A tryptophan near the C-terminus of an archaeal DsrE family protein stood out at this site, amid glycine-rich loops, a small hydrophobic patch and several arginines. The binder was a nanobody. Everything said here about structures and binding comes from computational prediction, not measurement.

Target sequence: MPGALYLLLSGPADAGRALELLRLAESQAGSGDHGVAVLLQGDAVAWLAGGDSDEATGAPLAEAQSTLQVISELGGAVFACSHSLAERGIVPALKVREALAPQRVSQAIARGWQVISG

Starting nanobody: EVQLVESGGGLVQPGGSLRLSCAASGFTFENFAMSWVRQAPGKGLEWIGRIDVFDDTDYNPSLKSLVTISRDNSKNTLYLQMNSLRAEDTATYYCARRLYESPGGLSLRGSYWGQGTTVTVSS

The predicted pose of the binder on its target:
């Protein structure tokens, strides 16, 4: 079965939606012979903000960051859109690769991967 | 059944180079990040690096200048190129269906490991 690219667009203002997508990505990363990638784009890059940031605070931030780390430990790839980070002045508090979102989406499509956004 | 088989180890002189291979089977190789780790005699596991599903690599900073990880998805094979080898690089080298080092240290959860291939760097 081809892998899935989870395109996370929801930031902390819509934490419920974002966390549900991350939980799905974590479940797929753990389940079987499926490739998983998570790309944070737009407002979602705020999930990478540090403790002194005004972008996100509290339990939802901790859960999102913990879930991203587990996805990575399960063999998933986690990327942040470099344009989105620069536009919002966010310096990631997690170790993530920066990528051009169109390139990663195009690579996933070329492999026949599903792109799941939310 | 997931299998990983390392090869290419042996005796090499200081300053020399060596390429290790890891043949993978039993899973869709191109869909997983792959890692190299090593264990020197009497020491714990040391993470070398990983290559992800988009061929981006991440390396242990202390080894970054000495190693290159690559993969050939058509051959289901992972490679570790090592250059400028030193006596302290003597170890058993393992490939793993494994992630990079996390803040809590090297994680083995959900890993598959090969049997290892031994590299000895000596005059």
């Amino acid at each position: 079965m081809p892998g899935a690219l989870y395109l996370l667009l929801s930031g902390p203002a819509d934490a419920g939606r974002a966390l549900e997508l991350l939980r799905l990505a974590e479940s797929q990363a753990g389940s079987g012979d499926h490739g998983v990638a998570v790309l944070l784009q737009g407002d979602a890059v705020a999930w990478l903000a540090g403790g002194d940031s005004d972008e996100a605070t509290g339990a939802p931030l901790a859960e999102a960051q913990s879930t991203l780390q587990v996805i990575s430990e399960l063999g998933g790839a986690v990327f942040a859109c470099s344009h989105s980070l620069a536009e919002r002045g966010i310096v990631p508090a997690l170790k993530v690769r920066e990528a051009l979102a169109p390139q990663r989406v195009s690579q996933a499509i070329a492999r026949g991967w599903q792109v799941i956004s939310g | 059944e997931v299998q990983l088989v390392e090869s290419g180890g042996g005796l090499v002189q200081p300053g020399g180079s060596l390429r290790l291979s890891c043949a993978a089977s039993g899973f869709t190789f191109e869909n997983f990040a792959m890692s190299w780790v090593r264990q020197a005699p009497g020491k714990g596991l040391e993470w070398i690096g990983r290559i992800d599903v988009f061929d981006d690599t991440d390396y242990n900073p202390s080894l970054k200048s000495l190693v290159t990880i690559s993969r050939d998805n058509s051959k289901n094979t992972l490679y570790l190129q090592m250059n400028s080898l030193r006596a302290e690089d003597t170890a058993t080298y393992y490939c793993a269906r494994r992630l990079y080092e996390s803040p809590g240290g090297l994680s083995l959860r959900g890993s598959y490991w090969g049997q290892g291939t031994t590299v000895t760097v000596s005059s």

Numbering runs sequentially along each chain, not by an antibody scheme. In the starting model, the nanobody's CDR2 laid V53 against that tryptophan, W113, and F54 among target A37, F79, R104, Q107 and R111, while its D56 formed a salt bridge with target R104. CDR1 met the target loop around D33, and CDR3 rested on target S72 and E73.

## Design 1: L106I

With L106I, predicted binding improved greatly over the start. Neither leucine nor isoleucine at this CDR3 position kept a steady contact with the target. Elsewhere, binder N31 gained a hydrogen bond to the target's D33 backbone and binder L99 a main-chain bond with target E73, while binder Y100 came off target S72. The β-branched side chain may have shifted the loop's conformation, but no direct contact explained the gain. The swap was carried forward.

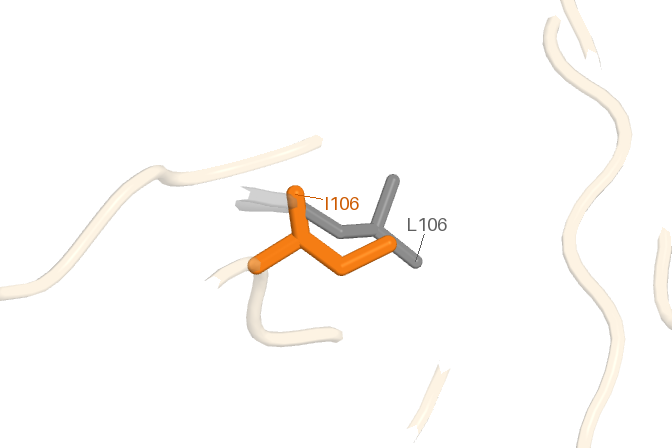
L106I, with the old side chain gray and the new one orange; target residues, blue in other close-ups, were too distant to draw. Dashes in these pictures mark polar contacts in a single prediction; the discussion ignores those that don't recur across predictions.

## Design 2: F32Y+T57Q

Swapped into the best design so far, F32Y+T57Q impaired modelled binding. In CDR1, the tyrosine leaned on target G32, where phenylalanine had met D33, and binder T28 and N31 lost their hydrogen bonds to that aspartate. In CDR2, Q57 kept threonine's bond to target R97, which used the binder's backbone. The visible disturbance lay in CDR1, though neither swap was tested alone. Both were dropped.

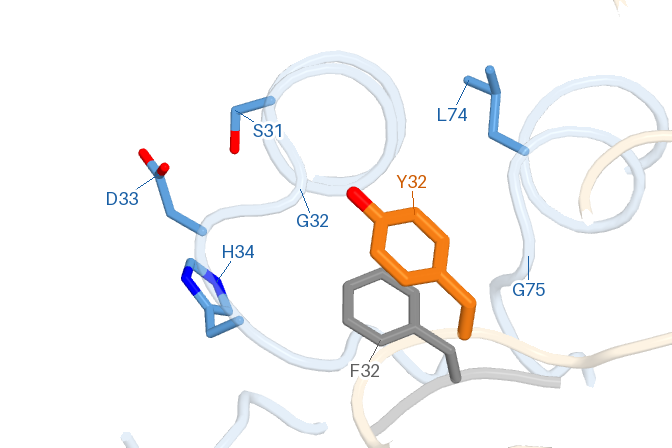
F32Y beside target G32, D33, H34 and G75.

## Design 3: R50S+F54Q

In silico, the affinity of R50S+F54Q fell far below that of the best design so far. Binder R50 had hydrogen-bonded to the backbone of target S72 and G76, a reach serine lacks, and its CDR2 neighbour F54 had nestled among target F79, R104, Q107 and R111. The variant could not be placed reliably on the target, so there were no new contacts to read, and either loss could have been responsible.

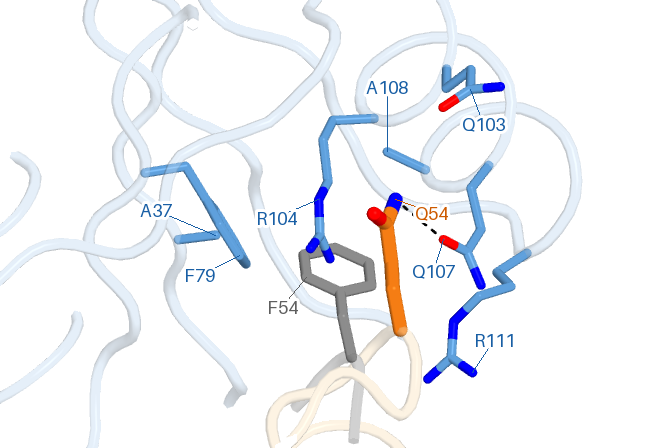
F54Q among target A37, F79, R104, Q107 and R111.

## Design 4: R50N+R97Q

Introducing R50N+R97Q into the binder lowered its predicted affinity. The shorter N50 lost the bonds to target S72 and G76. The binder's own R97, in CDR3, had only grazed target G32 and G75, and glutamine made no lasting contact. Binder Y100 picked up target Q69 and S72, but binder A33 lost its packing against G75 and L99 its bond to E73. Arginine's length probably suited those backbone carbonyls, though position 50 was not isolated.

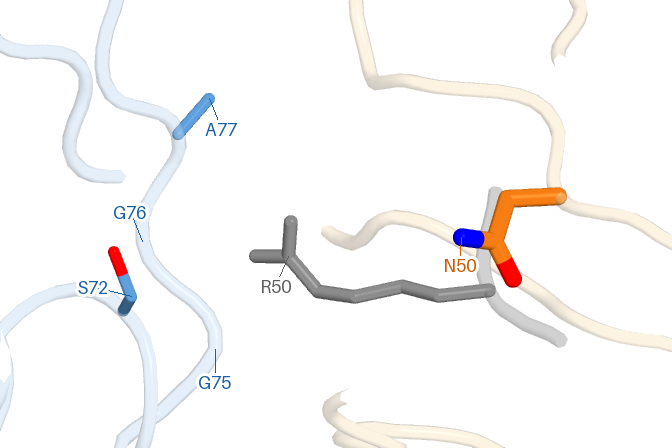
R50N near target S72, G75, G76 and A77.

## Design 5: F54L

The computed change in binding for F54L was a large decrease. With leucine replacing the ring that had lain against target F79, R104, Q107 and R111, no convincing complex emerged. This lone swap suggested that hydrophobicity was not enough: a broad, flat ring can cover both an aromatic neighbour and the aliphatic stems of arginines, which the smaller, branched leucine probably could not.

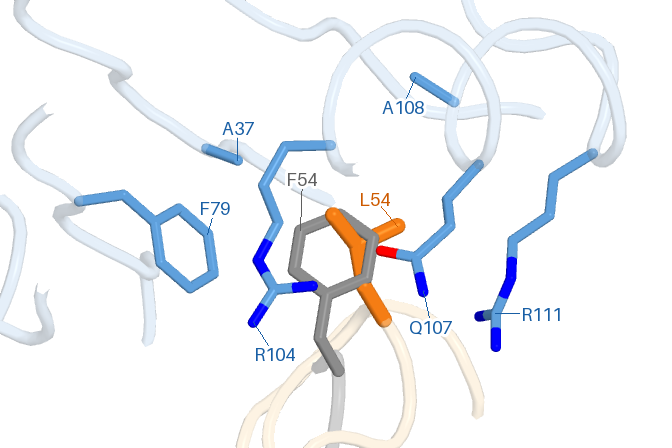
F54L surrounded by target F79, R104, Q107, A108 and R111.

## Design 6: F32Y+V53A

F32Y+V53A made the modelled nanobody much less sticky toward the target. Binder F32 had rested on target D33, while V53 had touched target W113 and bonded through its backbone to R111. The variant's position was too uncertain to interpret. Alanine would offer the indole less surface, but F32Y had already appeared in a weaker design, so the blame could not be assigned.

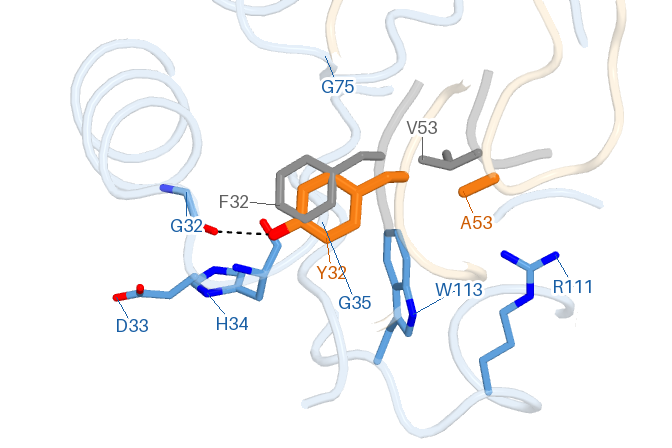
F32Y+V53A with target D33, G35, R111 and W113.

## Design 7: V53Y

With V53Y alone, predicted binding suffered badly. Valine's fit against target W113 and R111 gave way to no dependable arrangement at all. I suspect that the long, rigid phenol was too bulky for the space beside the tryptophan, however attractive pairing aromatic rings might seem.

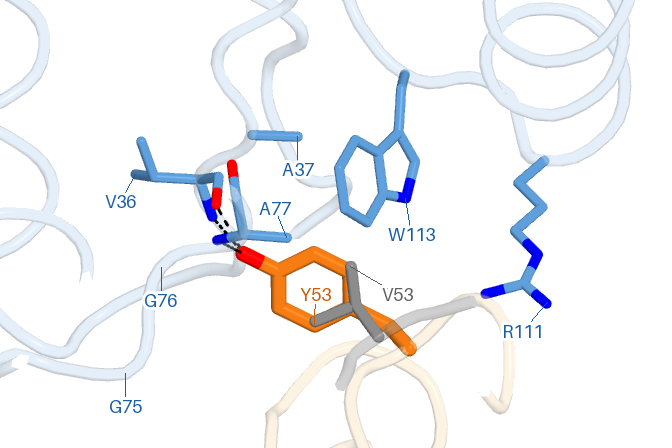
V53Y near target V36, A77, R111 and W113.

## Design 8: V53I+D58Y

Placed in the best design so far, V53I+D58Y severely impaired computed binding. Isoleucine added just one carbon beside target W113, whereas tyrosine removed the CDR2 carboxylate that had formed a salt bridge with target R97. The lost charge seemed the likelier cause, but with paired swaps and no trustworthy model of the complex, that remained a guess.

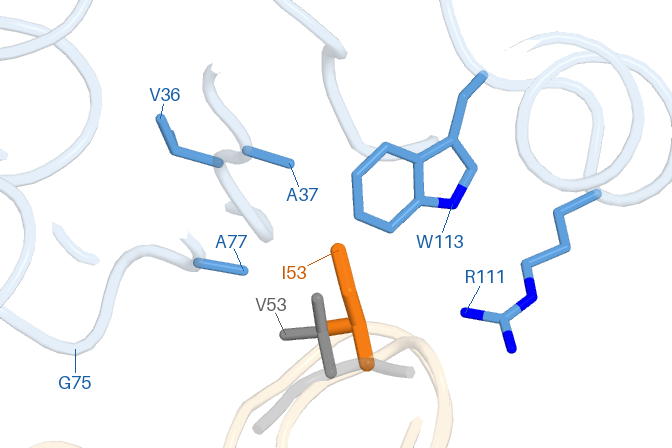
V53I beside target A37, A77, R111 and W113.

## Design 9: N31D+E101V

The calculated affinity of N31D+E101V declined steeply. In CDR1, N31 had bonded to the backbone of target M1 and D33 and lain against G35. Aspartate, which cannot donate to carbonyls, turned to target W113 instead. Binder T28 and A33 lost their bonds to target D33 and G75, although new contacts appeared at target G32, H34 and S72. In CDR3, valine removed a like charge near target E73 and only brushed that residue; any relief was evidently outweighed.

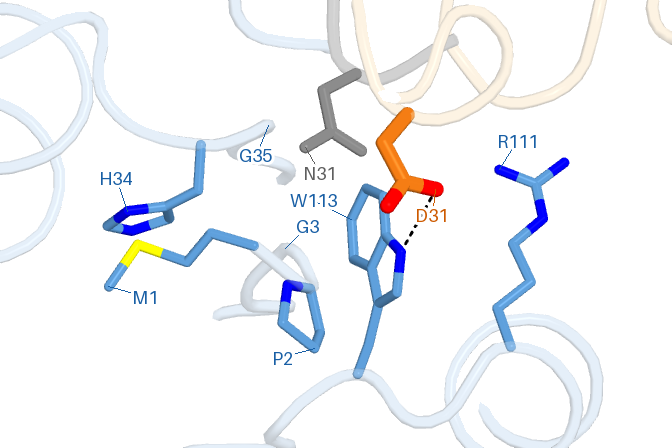
N31D with target M1, H34, G35 and W113.

## Design 10: D58N

Introducing D58N sharply lowered the expected affinity. Asparagine kept nearly the shape of aspartate but not the charge that had paired with target R97, and the nanobody no longer settled into a clear position. As a single swap, this was the cleanest hint that the salt bridge mattered.

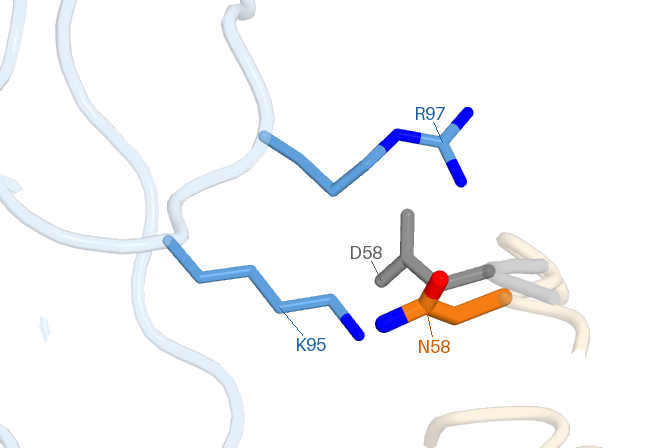
D58N beside target K95 and R97.

## Design 11: N31Y+T57V

For N31Y+T57V, the prediction was a large drop in binding. Y31 spread over target M1, P2, G35 and W113 and kept the bond to M1, but both it and binder T28 lost their bonds to target D33. V57 preserved the backbone bond to target R97, yet neighbouring D56 lost its salt bridge to that arginine. Added packing apparently did not repay the lost polar interactions.

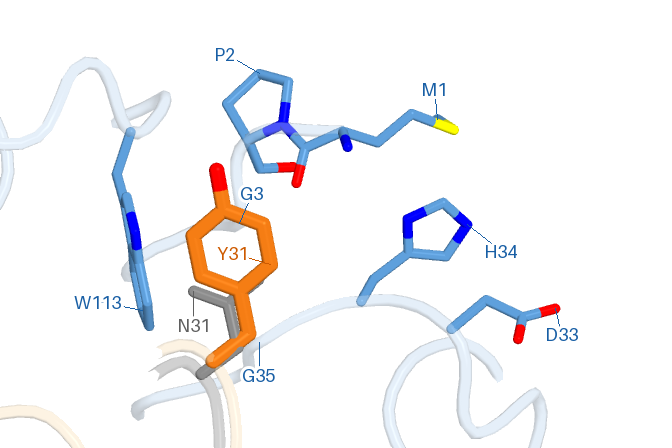
N31Y among target M1, P2, D33, G35 and W113.

## Design 12: F32Y+E101Y

F32Y+E101Y left the nanobody with a far weaker predicted grip. Binder F32 had contacted target D33, and E101 had sat near the like-charged target E73; neither tyrosine could be located with confidence, so contacts gave no explanation. Removing that apparent repulsion had again brought no net benefit, though each time with a second swap.

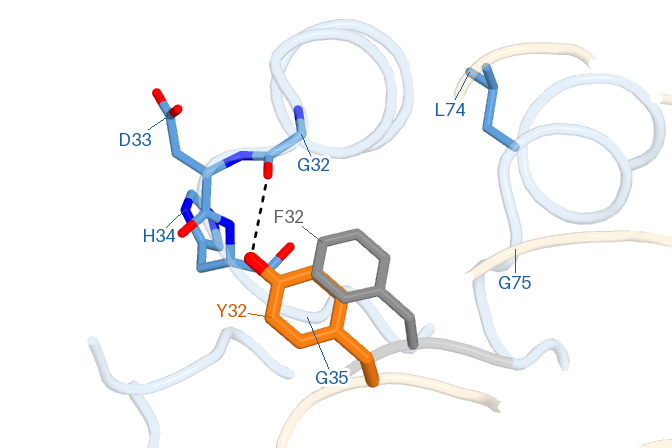
F32Y near target G32, D33, H34 and L74.

## Design 13: F54W+Y100V

With F54W+Y100V, modelled binding suffered heavily. Binder Y100 had only skimmed target E73 and L74, whereas F54 had been well seated between target F79 and the helix bearing R104 and R111. No reliable complex resulted. Tryptophan may have been too large there, though the CDR3 swap could have contributed. The best design so far still carried only L106I.

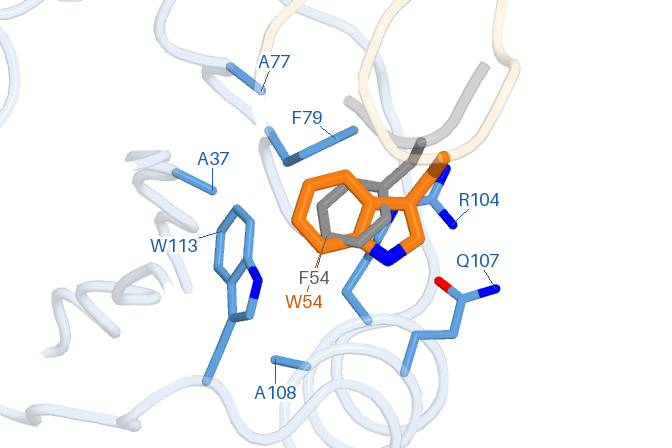
F54W among target A37, F79, R104, Q107 and W113.

## Design 14: F32N+V53L

Swapped into the best design so far, F32N+V53L boosted predicted binding. Binder N32 traded packing against target D33 for a hydrogen bond to the backbone of target G32. L53 retained the W113 and R111 contacts and also reached target G35 and A77. Binder F54 gained target A37 and W113, and binder R98 bonded to target A29.

The bonds from binder T28 to target D33 and from binder A33 to target G75 disappeared, so they were apparently dispensable here. A small amide plausibly suited the glycine-rich loop's accessible backbone, but neither swap could be credited alone. Both were carried forward.

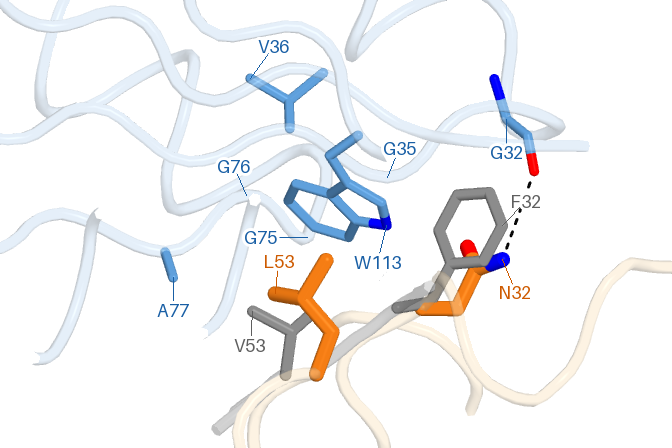
F32N+V53L with target G32, G35, A77 and W113.

## Design 15: D52N+L53V

In silico, the affinity of D52N+L53V improved over the best design so far. In CDR2, D52 had hardly reached target A77 and F79, whereas N52 sat against A77. The restored valine gave up leucine's extra reach but held target W113 and R111. Binder F54 added target A108, and binder Y100 lost Q69. A neutral amide may have been easier than a carboxylate to bury beside nonpolar residues, although the swaps were not separated. Both were kept.

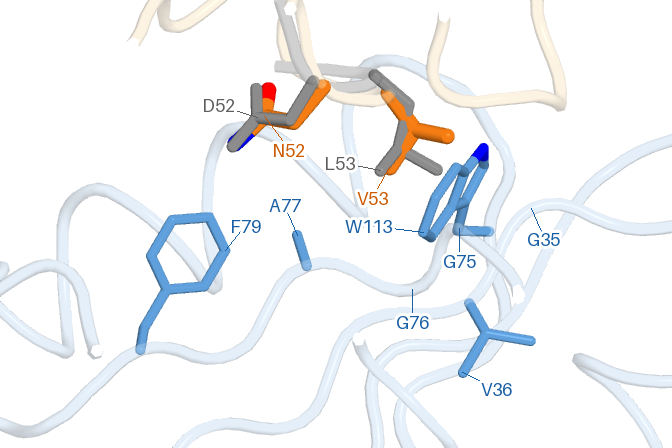
D52N+L53V beside target G35, A77, F79 and W113.

## What the target wanted

Design 15 was the best overall, with far better predicted binding than the start and a confidently modelled interface. Its net changes were F32N+D52N+L106I.

Final nanobody: EVQLVESGGGLVQPGGSLRLSCAASGFTFENNAMSWVRQAPGKGLEWIGRINVFDDTDYNPSLKSLVTISRDNSKNTLYLQMNSLRAEDTATYYCARRLYESPGGISLRGSYWGQGTTVTVSS

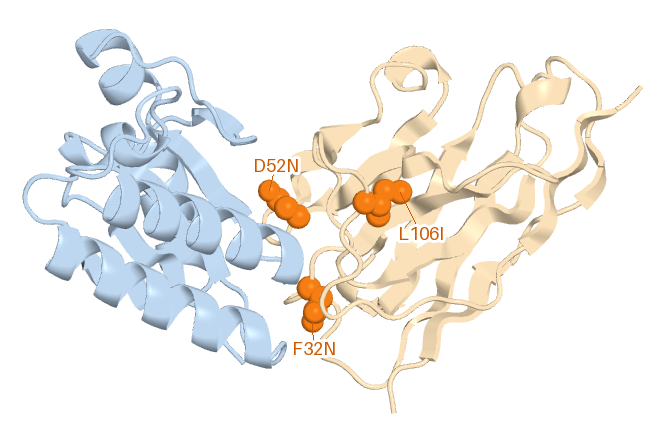
The final complex, with the target pale blue, the binder pale orange and the side chains of F32N+D52N+L106I as orange spheres.

The predictions favored an interface centred on CDR2: phenylalanine at binder position 54, against target F79, W113 and the adjoining helix, and a modest aliphatic residue, valine or leucine, at 53. Beside these they favored acids, with binder D56 and D58 pairing with target R97, and D56 also with R104.

Toward the target's backbone they favored hydrogen-bond donors, namely binder N31, N32 and the long R50, with neutral N52 against target A77, though that evidence came from paired swaps. In CDR3 they preferred isoleucine to leucine at 106, despite its lack of contact. In the final model, binder E101 also paired with target K95, and binder R109 with target E73.

The clearest things to avoid, by these predictions, were leucine at binder position 54, a bulky aromatic at 53 and loss of the charge at 58. Tyrosine at 32 appeared only in weaker designs, though never alone.